Q: The target is a PRC-barrel domain-containing protein from Candidatus Bathyarchaeota.

Target sequence: MRFSELIGRELYCENMKIGKITNIIVDEEKWKITHFEIELKKEAAFEILGVKSTVKNVLAISAVGPSSKAMAKDGINLQVALGQLRIYLRPP

Starting binder: SAEEAFYRILVEVYRQLAEVMGVELSDEELEREARRLLDKLLESDLPELFRIFEAAGEFKERYLESYSSASPEERAATRRGARRLVRELRAV

In silico complex, binder last:
Amino acid sequence: MRFSELIGRELYCENMKIGKITNIIVDEEKWKITHFEIELKKEAAFEILGVKSTVKNVLAISAVGPSSKAMAKDGINLQVALGQLRIYLRPP
Amino acid sequence: SAEEAFYRILVEVYRQLAEVMGVELSDEELEREARRLLDKLLESDLPELFRIFEAAGEFKERYLESYSSASPEERAATRRGARRLVRELRAV
């Protein structure tokens, strides 16, 4: 998997596509991936944030949960309920 | 870039593992092993990449941050943790 293939991976929550990964944020001192930069598709942005457009946000890695359960061949299944997802998001 | 950050982390992971285990590795050897592992992770799948960095970050947090003041028992535990991490890296 090339780095470019990480970017663009689809995000799912409750079996719905909600957006895609646009970048990865790393803490080099702690040796940890800490966040994804993401772009929410319009429908998800409206339901989660009340915004009538696609939106860029930063997703805390804790929303992904255990990698063995979240990571699928074709995307990432977020392990939080759609109604709780806002807690893990922040503006860029 | 995130790829460069991953590479730098892996170099430092190998450096610290070598130190804990009492193994001498040149800078060239560290860089070669880090590049080899990163290339394998980028050719594998996303869950493997996250699993390896989760393991490395946990090792650093649990063992390395207090290593300089650690008791003989704590250092022995650190050495066991280092062997577990090496096993994870080799399984890629």

A: Every structure and outcome here is computed, and none has been confirmed by experiment.

Q: The binder's Phe50, in helix 3, rests against target Ile33, Phe36 and Met71. Imagine a version differing only by Phe50→Leu. How would its affinity compare?

A: Higher, by prediction, so it becomes the incumbent. Leu50 keeps only the contact with target Phe36, while binder Glu54 gains a hydrogen bond to the backbone of target Ser67. A smaller hydrophobic side chain may let the helix settle more comfortably.

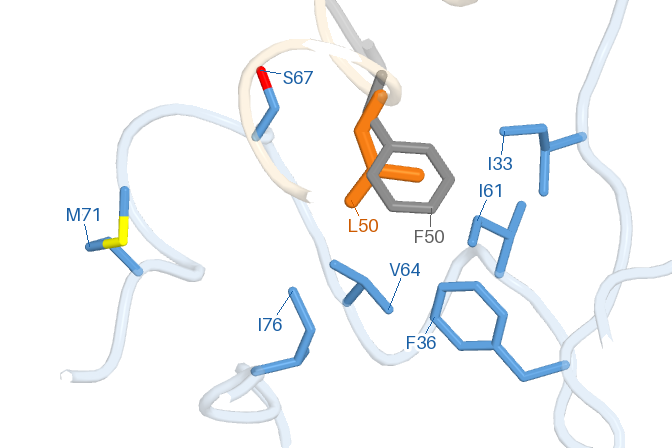
Phe50→Leu near target Ile33, Phe36 and Met71, with the old side chain gray, the new one orange and target residues blue. Throughout, dashed lines are the polar contacts of just the one model drawn; a bond that most other predictions lack is treated as absent in the text.

Q: Is Leu50→Glu, at that same contact with target Phe36, an improvement or a regression?

A: A predicted regression. Glu50 meets target Ile61 and hydrogen-bonds to Ser67, while the start of binder helix 1 loses contacts with target Phe3 and Ile24. One hydrogen bond probably cannot repay placing a charge in such greasy surroundings.

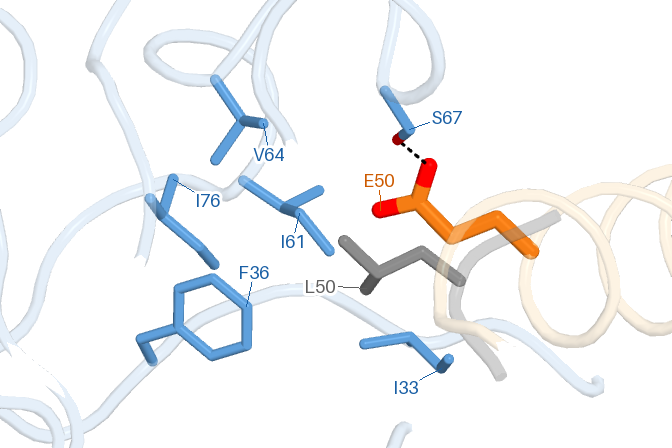
Leu50→Glu among target Phe36, Ile61 and Ser67.

Q: Binder Leu46, early in helix 3, touches target Leu6, Arg9 and Ile76. Is it correct that Leu46→Ala outperforms the incumbent?

A: No, predicted binding is on par, and the incumbent stays. Ala46 still touches target Leu6 and gains a backbone hydrogen bond with Met1, which may offset the lost bulk.

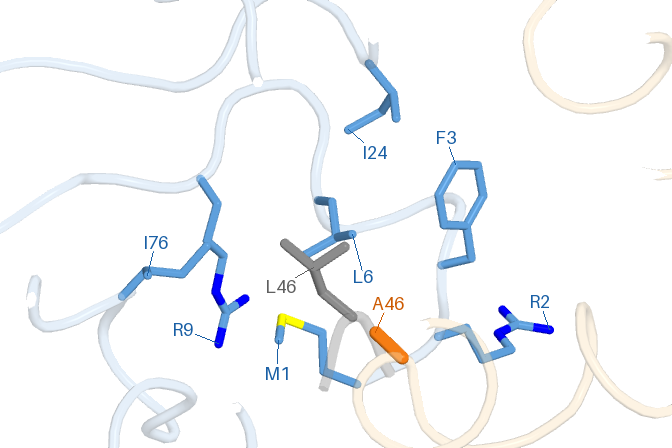
Leu46→Ala near target Met1, Leu6, Arg9 and Ile76.

Q: Binder Val13 lies against target Trp31, Leu42 against Phe3 and Leu6, and Gly57 grazes Lys30, Trp31 and Lys32. How would you categorise Val13→Trp/Leu42→Glu/Gly57→Trp?

A: Strongly affinity-reducing in the prediction, with no reliable placement of the binder. Crowding around target Trp31 or a charge beside Phe3 could be responsible, but the changes cannot be separated.

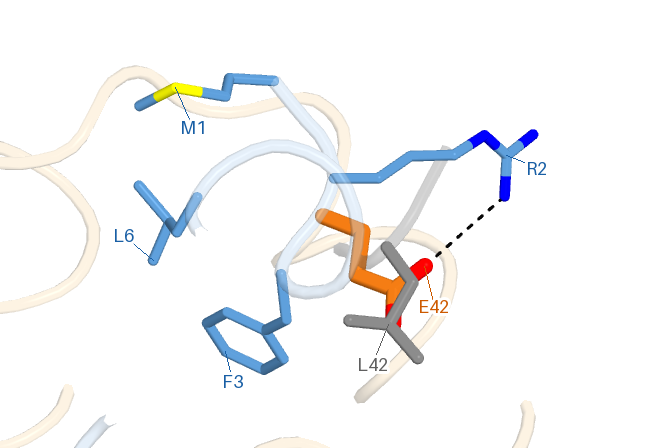
Leu42→Glu near target Phe3 and Leu6.

Q: In helix 3, binder Leu49 contacts target Leu6, and Ser66 has no lasting partner. Would Leu49→Ala/Ser66→Arg tighten or loosen the grip?

A: Tighten it, the model suggests, and both changes enter the incumbent. Ala49 sits against target Phe3, and binder Leu42 gains backbone hydrogen bonds with target Ser4. Arg66 finds no regular partner. The smaller residue may let the backbones approach, though neither change is tested alone.

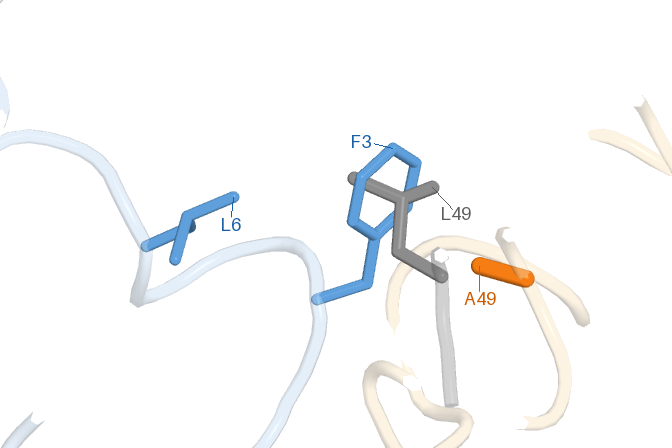
Leu49→Ala beside target Phe3 and Leu6.

Q: Binder Ser44, in the loop before helix 3, shares a backbone hydrogen bond with target Phe3. How would affinity compare with just Ser44→Glu?

A: It is predicted to be far lower. The hydrogen bond survives, so the contacts don't explain the drop. Serine may help shape this loop.

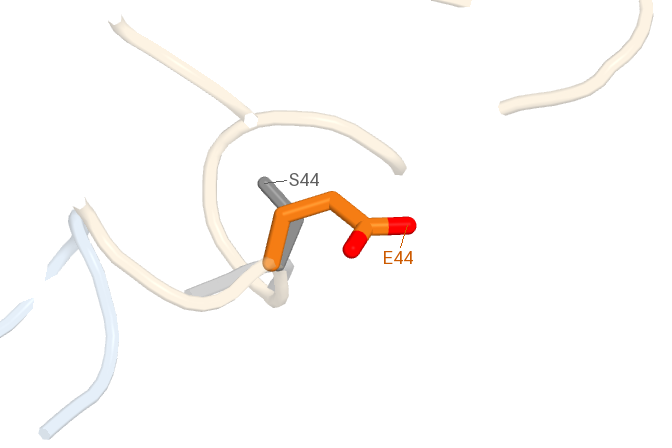
Ser44→Glu, with no target residue close enough to be drawn.

Q: Binder Glu43, in helix 2, forms a salt bridge with target Arg2, and Ala56 brushes Trp31. Is Glu43→Val/Ala56→Tyr an improvement or a regression?

A: A large predicted regression, leaving the binding arrangement uncertain. Valine cannot make the salt bridge, and tyrosine may be too bulky, so either could contribute.

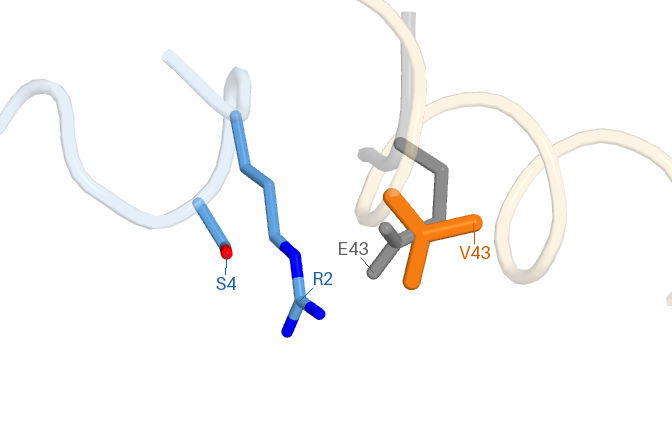
Glu43→Val near target Arg2 and Ser4.

Q: Binder Arg8, in helix 1, pairs with target Glu28, Val13 touches Trp31, and Glu43 pairs with Arg2. Does Arg8→Lys/Val13→Trp/Glu43→Gln outperform the incumbent?

A: No, it is expected to bind far more weakly. Trp13 still meets target Trp31, but Lys8 lets go of Glu28, and Gln43 makes only a hydrogen bond to Arg2. Binder Ala5 and Phe6 also lose contacts. Losing the salt bridges plausibly contributes.

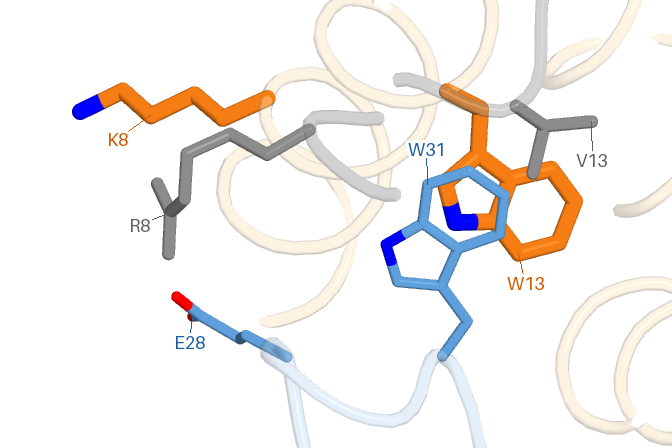
Val13→Trp and Arg8→Lys beside target Trp31 and Glu28.

Q: Binder Ile9 touches target Val26, Glu28 and Trp31. Leu46 now touches Met1, Phe3, Leu6, Met71 and Ile76, while Glu58 has no consistent partner. Which category fits Ile9→Val/Leu46→Ala/Glu58→Asp?

A: Affinity-enhancing, as modelled, making this the incumbent. Val9 keeps target Glu28 and Trp31, Ala46 touches Leu6 and makes its backbone bond with Met1, and Asp58 forms a salt bridge with Lys32. Binder Pro47 and Leu50 also gain target Ser68 and Met71, respectively. The salt bridge and a closer fit may both help; Leu46→Ala alone was neutral in an earlier design.

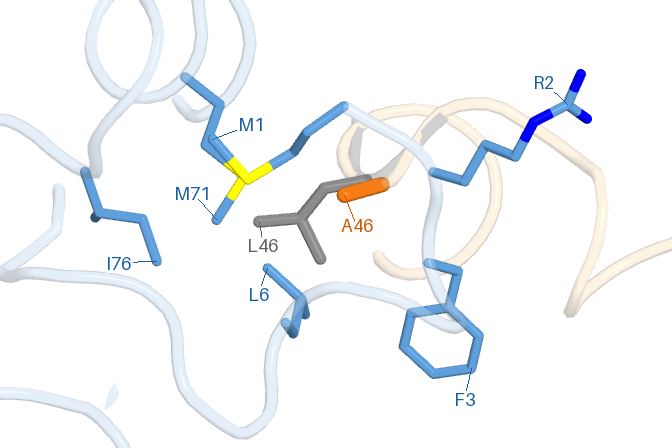
Leu46→Ala among target Met1, Phe3, Leu6, Met71 and Ile76.

Q: Binder Pro47 nestles against target Ser67, Ser68 and Met71. Lys60 touches Trp31 and Glu29, hydrogen-bonding to the latter's backbone. Would Pro47→Gln/Lys60→Pro tighten or loosen the grip?

A: Loosen it greatly, by prediction, and no dependable complex emerges. Proline at 60 probably disrupts helix 3 and cannot supply lysine's hydrogen bond, though Gln47 may also cost something.

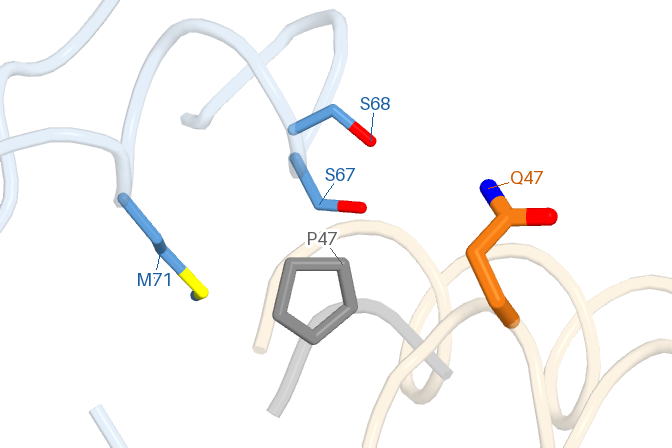
Pro47→Gln laid onto the earlier design's pose, near target Ser67, Ser68 and Met71.

Q: Binder Leu42 touches target Phe3 and hydrogen-bonds to Ser4, Ala46 engages Met1 and Leu6, and Leu64 touches Trp31. How would Leu42→Val/Ala46→Gln/Leu64→Ile compare?

A: Its computed affinity is far lower. Val42 only skims target Phe3, Gln46 skims Arg9 and Ala72, and Ile64 leaves Trp31. The backbone bonds to target Met1, Phe3 and Ser4 disappear, suggesting that the binder has shifted off this segment.

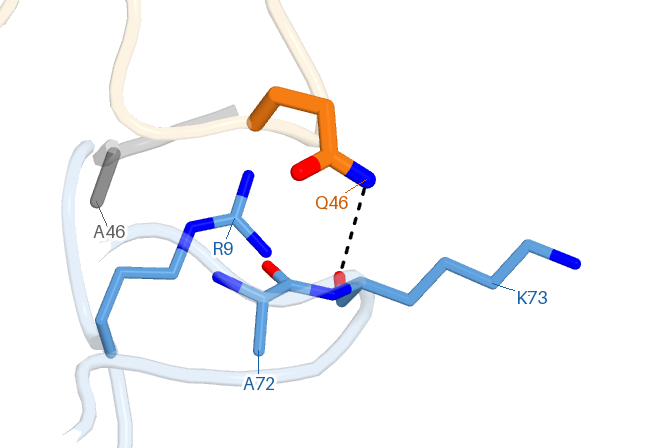
Ala46→Gln near target Arg9, Ala72 and Lys73, with the old binder laid onto the new pose.

Q: Binder Glu12, in helix 1, leans on target Trp31. Is Glu12→Asp an improvement or a regression?

A: Neither; it is predicted to be on par and isn't kept. Asp12 retains the contact and adds a hydrogen bond to target Trp31, perhaps worth little where water competes for it.

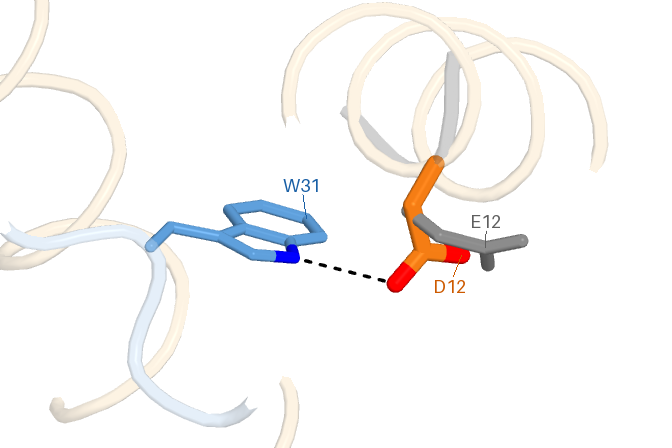
Glu12→Asp beside target Trp31.

Q: Binder Ala46 adjoins target Met1 and Leu6, and Phe53, midway along helix 3, touches Phe3 and Ile33. Does Ala46→Phe/Phe53→Pro outperform the incumbent?

A: No, it falls far short in predicted binding, and the model cannot position it with confidence. Proline removes an aromatic contact and likely kinks the helix, while Phe46 may crowd the neighbouring backbones.

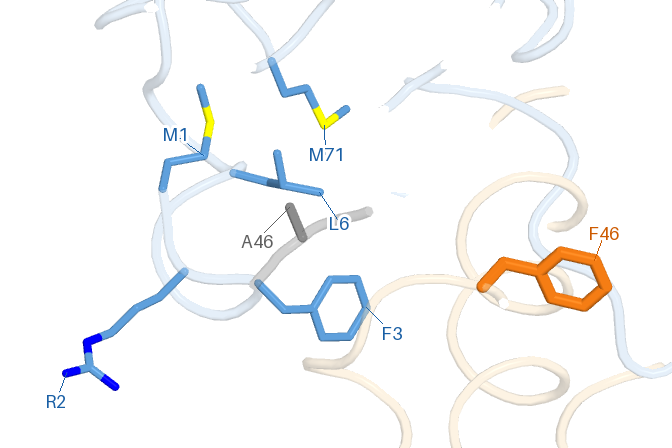
Ala46→Phe laid onto the earlier design's pose, near target Met1, Phe3 and Leu6.

Q: Binder Ala2 touches target Ile24, Leu42 engages Phe3 and Ser4, and Gly57 lies just within reach of Lys30, Trp31 and Lys32. How would you categorise Ala2→Ser/Leu42→Asn/Gly57→Leu?

A: Sharply affinity-reducing, as computed, with no trustworthy structure for the complex. Like an earlier mutant, it makes position 42 polar and enlarges 57, so which matters more remains open.

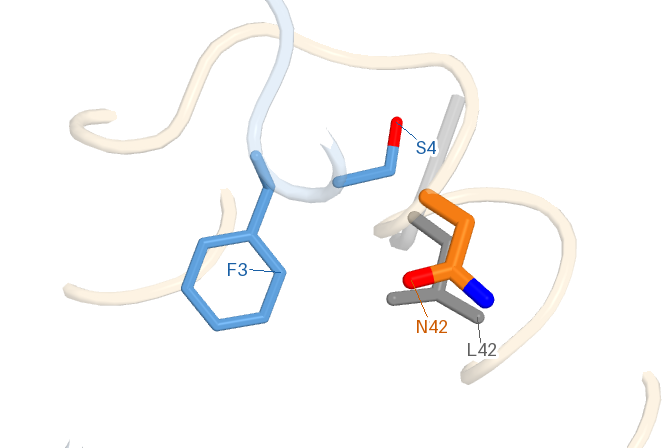
Leu42→Asn laid onto the earlier design's pose, beside target Phe3 and Ser4.

Q: Binder Arg8 pairs with target Glu28, Glu12 touches Trp31, and Leu50 now touches Ile33 and Met71. Would Arg8→Lys/Glu12→Val/Leu50→Gln tighten or loosen the grip?

A: The prediction is a much looser grip. Val12 stays on target Trp31, but Lys8 loses the salt bridge, and Gln50 makes only glancing contact with Ile33, Ile61, Ser67 and Met71. This fits a preference for a nonpolar residue at 50, without isolating it.

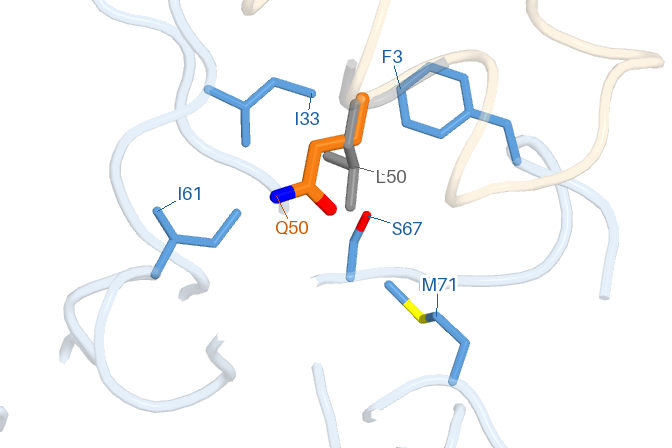
Leu50→Gln among target Ile33, Ile61, Ser67 and Met71.

Q: Binder Glu43 now only brushes target Arg2, Pro47 touches Ser67, Ser68 and Met71, and Glu61 pairs with Lys32. How would Glu43→Asp/Pro47→Val/Glu61→Asp compare?

A: Predicted affinity is lower. Asp43 forms a salt bridge with target Arg2, and Val47 and Asp61 keep their partners, though binder Leu50 loses target Met71. The contacts explain little here; proline may be better at starting helix 3.

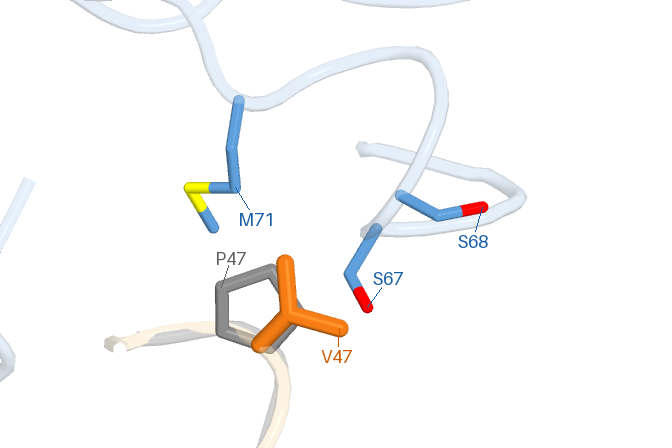
Pro47→Val beside target Ser67, Ser68 and Met71.

Q: With binder Val13 against target Trp31 and Leu50 against Ile33 and Met71, is Val13→Gln/Leu50→Trp an improvement or a regression?

A: A steep regression in modelled binding. Gln13 still touches target Trp31, and Trp50 spreads to Leu6, Phe36, Ile61 and Ser67. However, binder Ala46 loses target Leu6, and Pro47 loses Ser67 and Ser68. The large ring may prop the helix away, though Gln13 could share the blame.

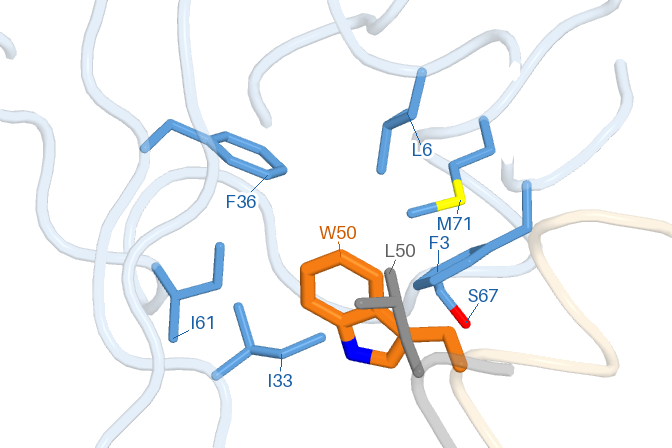
Leu50→Trp among target Leu6, Ile33, Phe36, Ile61, Ser67 and Met71.

Q: Binder Phe6, in helix 1, contacts target Phe3, Ile24, Val26 and Ile33. Ala56 grazes Trp31, and Leu64 rests on it. Does Phe6→Ile/Ala56→Leu/Leu64→Phe outperform the incumbent?

A: No, its predicted binding is about equal, so the incumbent stands. Ile6 keeps only target Phe3 and Val26, while Leu56 and Phe64 both lie against Trp31. Binder Asp58 loses its salt bridge. Gains and losses may cancel.

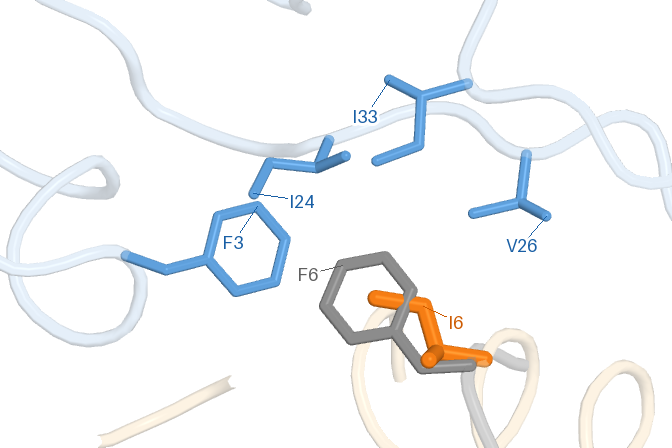
Phe6→Ile among target Phe3, Ile24, Val26 and Ile33.

Q: How would you categorise Phe6→Trp alone, in that same patch of target Phe3, Ile24, Val26 and Ile33?

A: Heavily affinity-reducing, by prediction. Trp6 keeps target Phe3 and Ile33 but loses Ile24 and Val26. Binder Leu50 also loses target Ile33, and Phe53 loses Phe3. The larger ring probably disturbs its neighbours' fit.

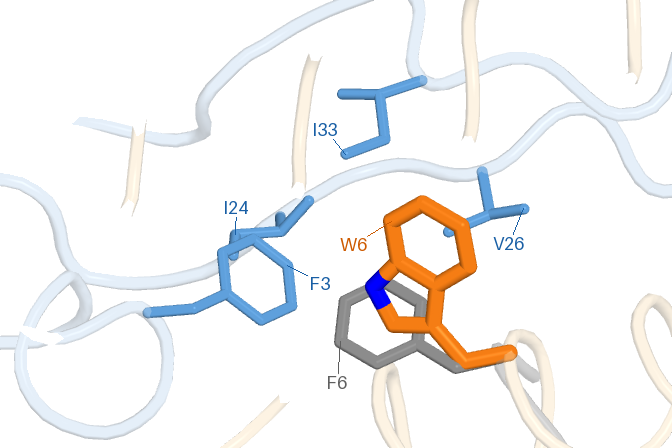
Phe6→Trp among target Phe3, Ile24, Val26 and Ile33.

Q: Which design comes out best overall?

A: The one carrying Ile9→Val/Leu46→Ala/Leu49→Ala/Phe50→Leu/Glu58→Asp/Ser66→Arg. It is predicted to bind far better than the starting binder, with a confidently modelled interface.

Its sequence: SAEEAFYRVLVEVYRQLAEVMGVELSDEELEREARRLLDKLLESDAPEALRIFEAAGDFKERYLERYSSASPEERAATRRGARRLVRELRAV

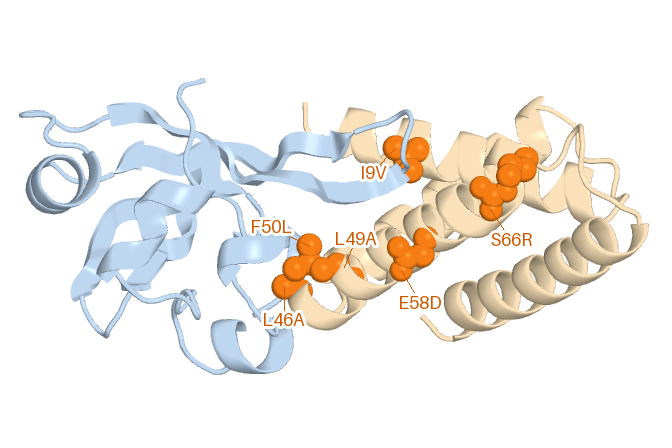
The whole final complex, with the target pale blue, the binder pale orange and side chains that differ from the start as orange spheres.

Q: What does this target want from a binder?

A: The predictions favor moderately sized hydrophobic side chains over target Phe3, Ile24, Val26, Ile33 and Met71, supplied by binder Phe6, Leu42, Leu50 and Phe53. Alanines at binder 46 and 49, with Ser44 and Pro47 nearby, accompany a close approach and backbone hydrogen bonds to target Met1, Phe3 and Ser4.

Target Trp31 is the other hub, surrounded by binder Val9, Glu12, Val13, Gln16, Lys60 and Leu64, with aspartate tolerated at 12. Complementary charges flank it: binder Arg8 faces target Glu28, and binder Asp58 and Glu61 face target Lys32.

The clearest things to avoid in the binder are tryptophan at 6, glutamate at 44 or 50, and, less sharply, going back to phenylalanine at 50. Evidence from combined changes also cautions against proline within helix 3, lysine at 8, polar residues at 42, tryptophan at 13 or 50, and bulk at 57. Extra contacts or hydrogen bonds do not by themselves ensure stronger predicted binding.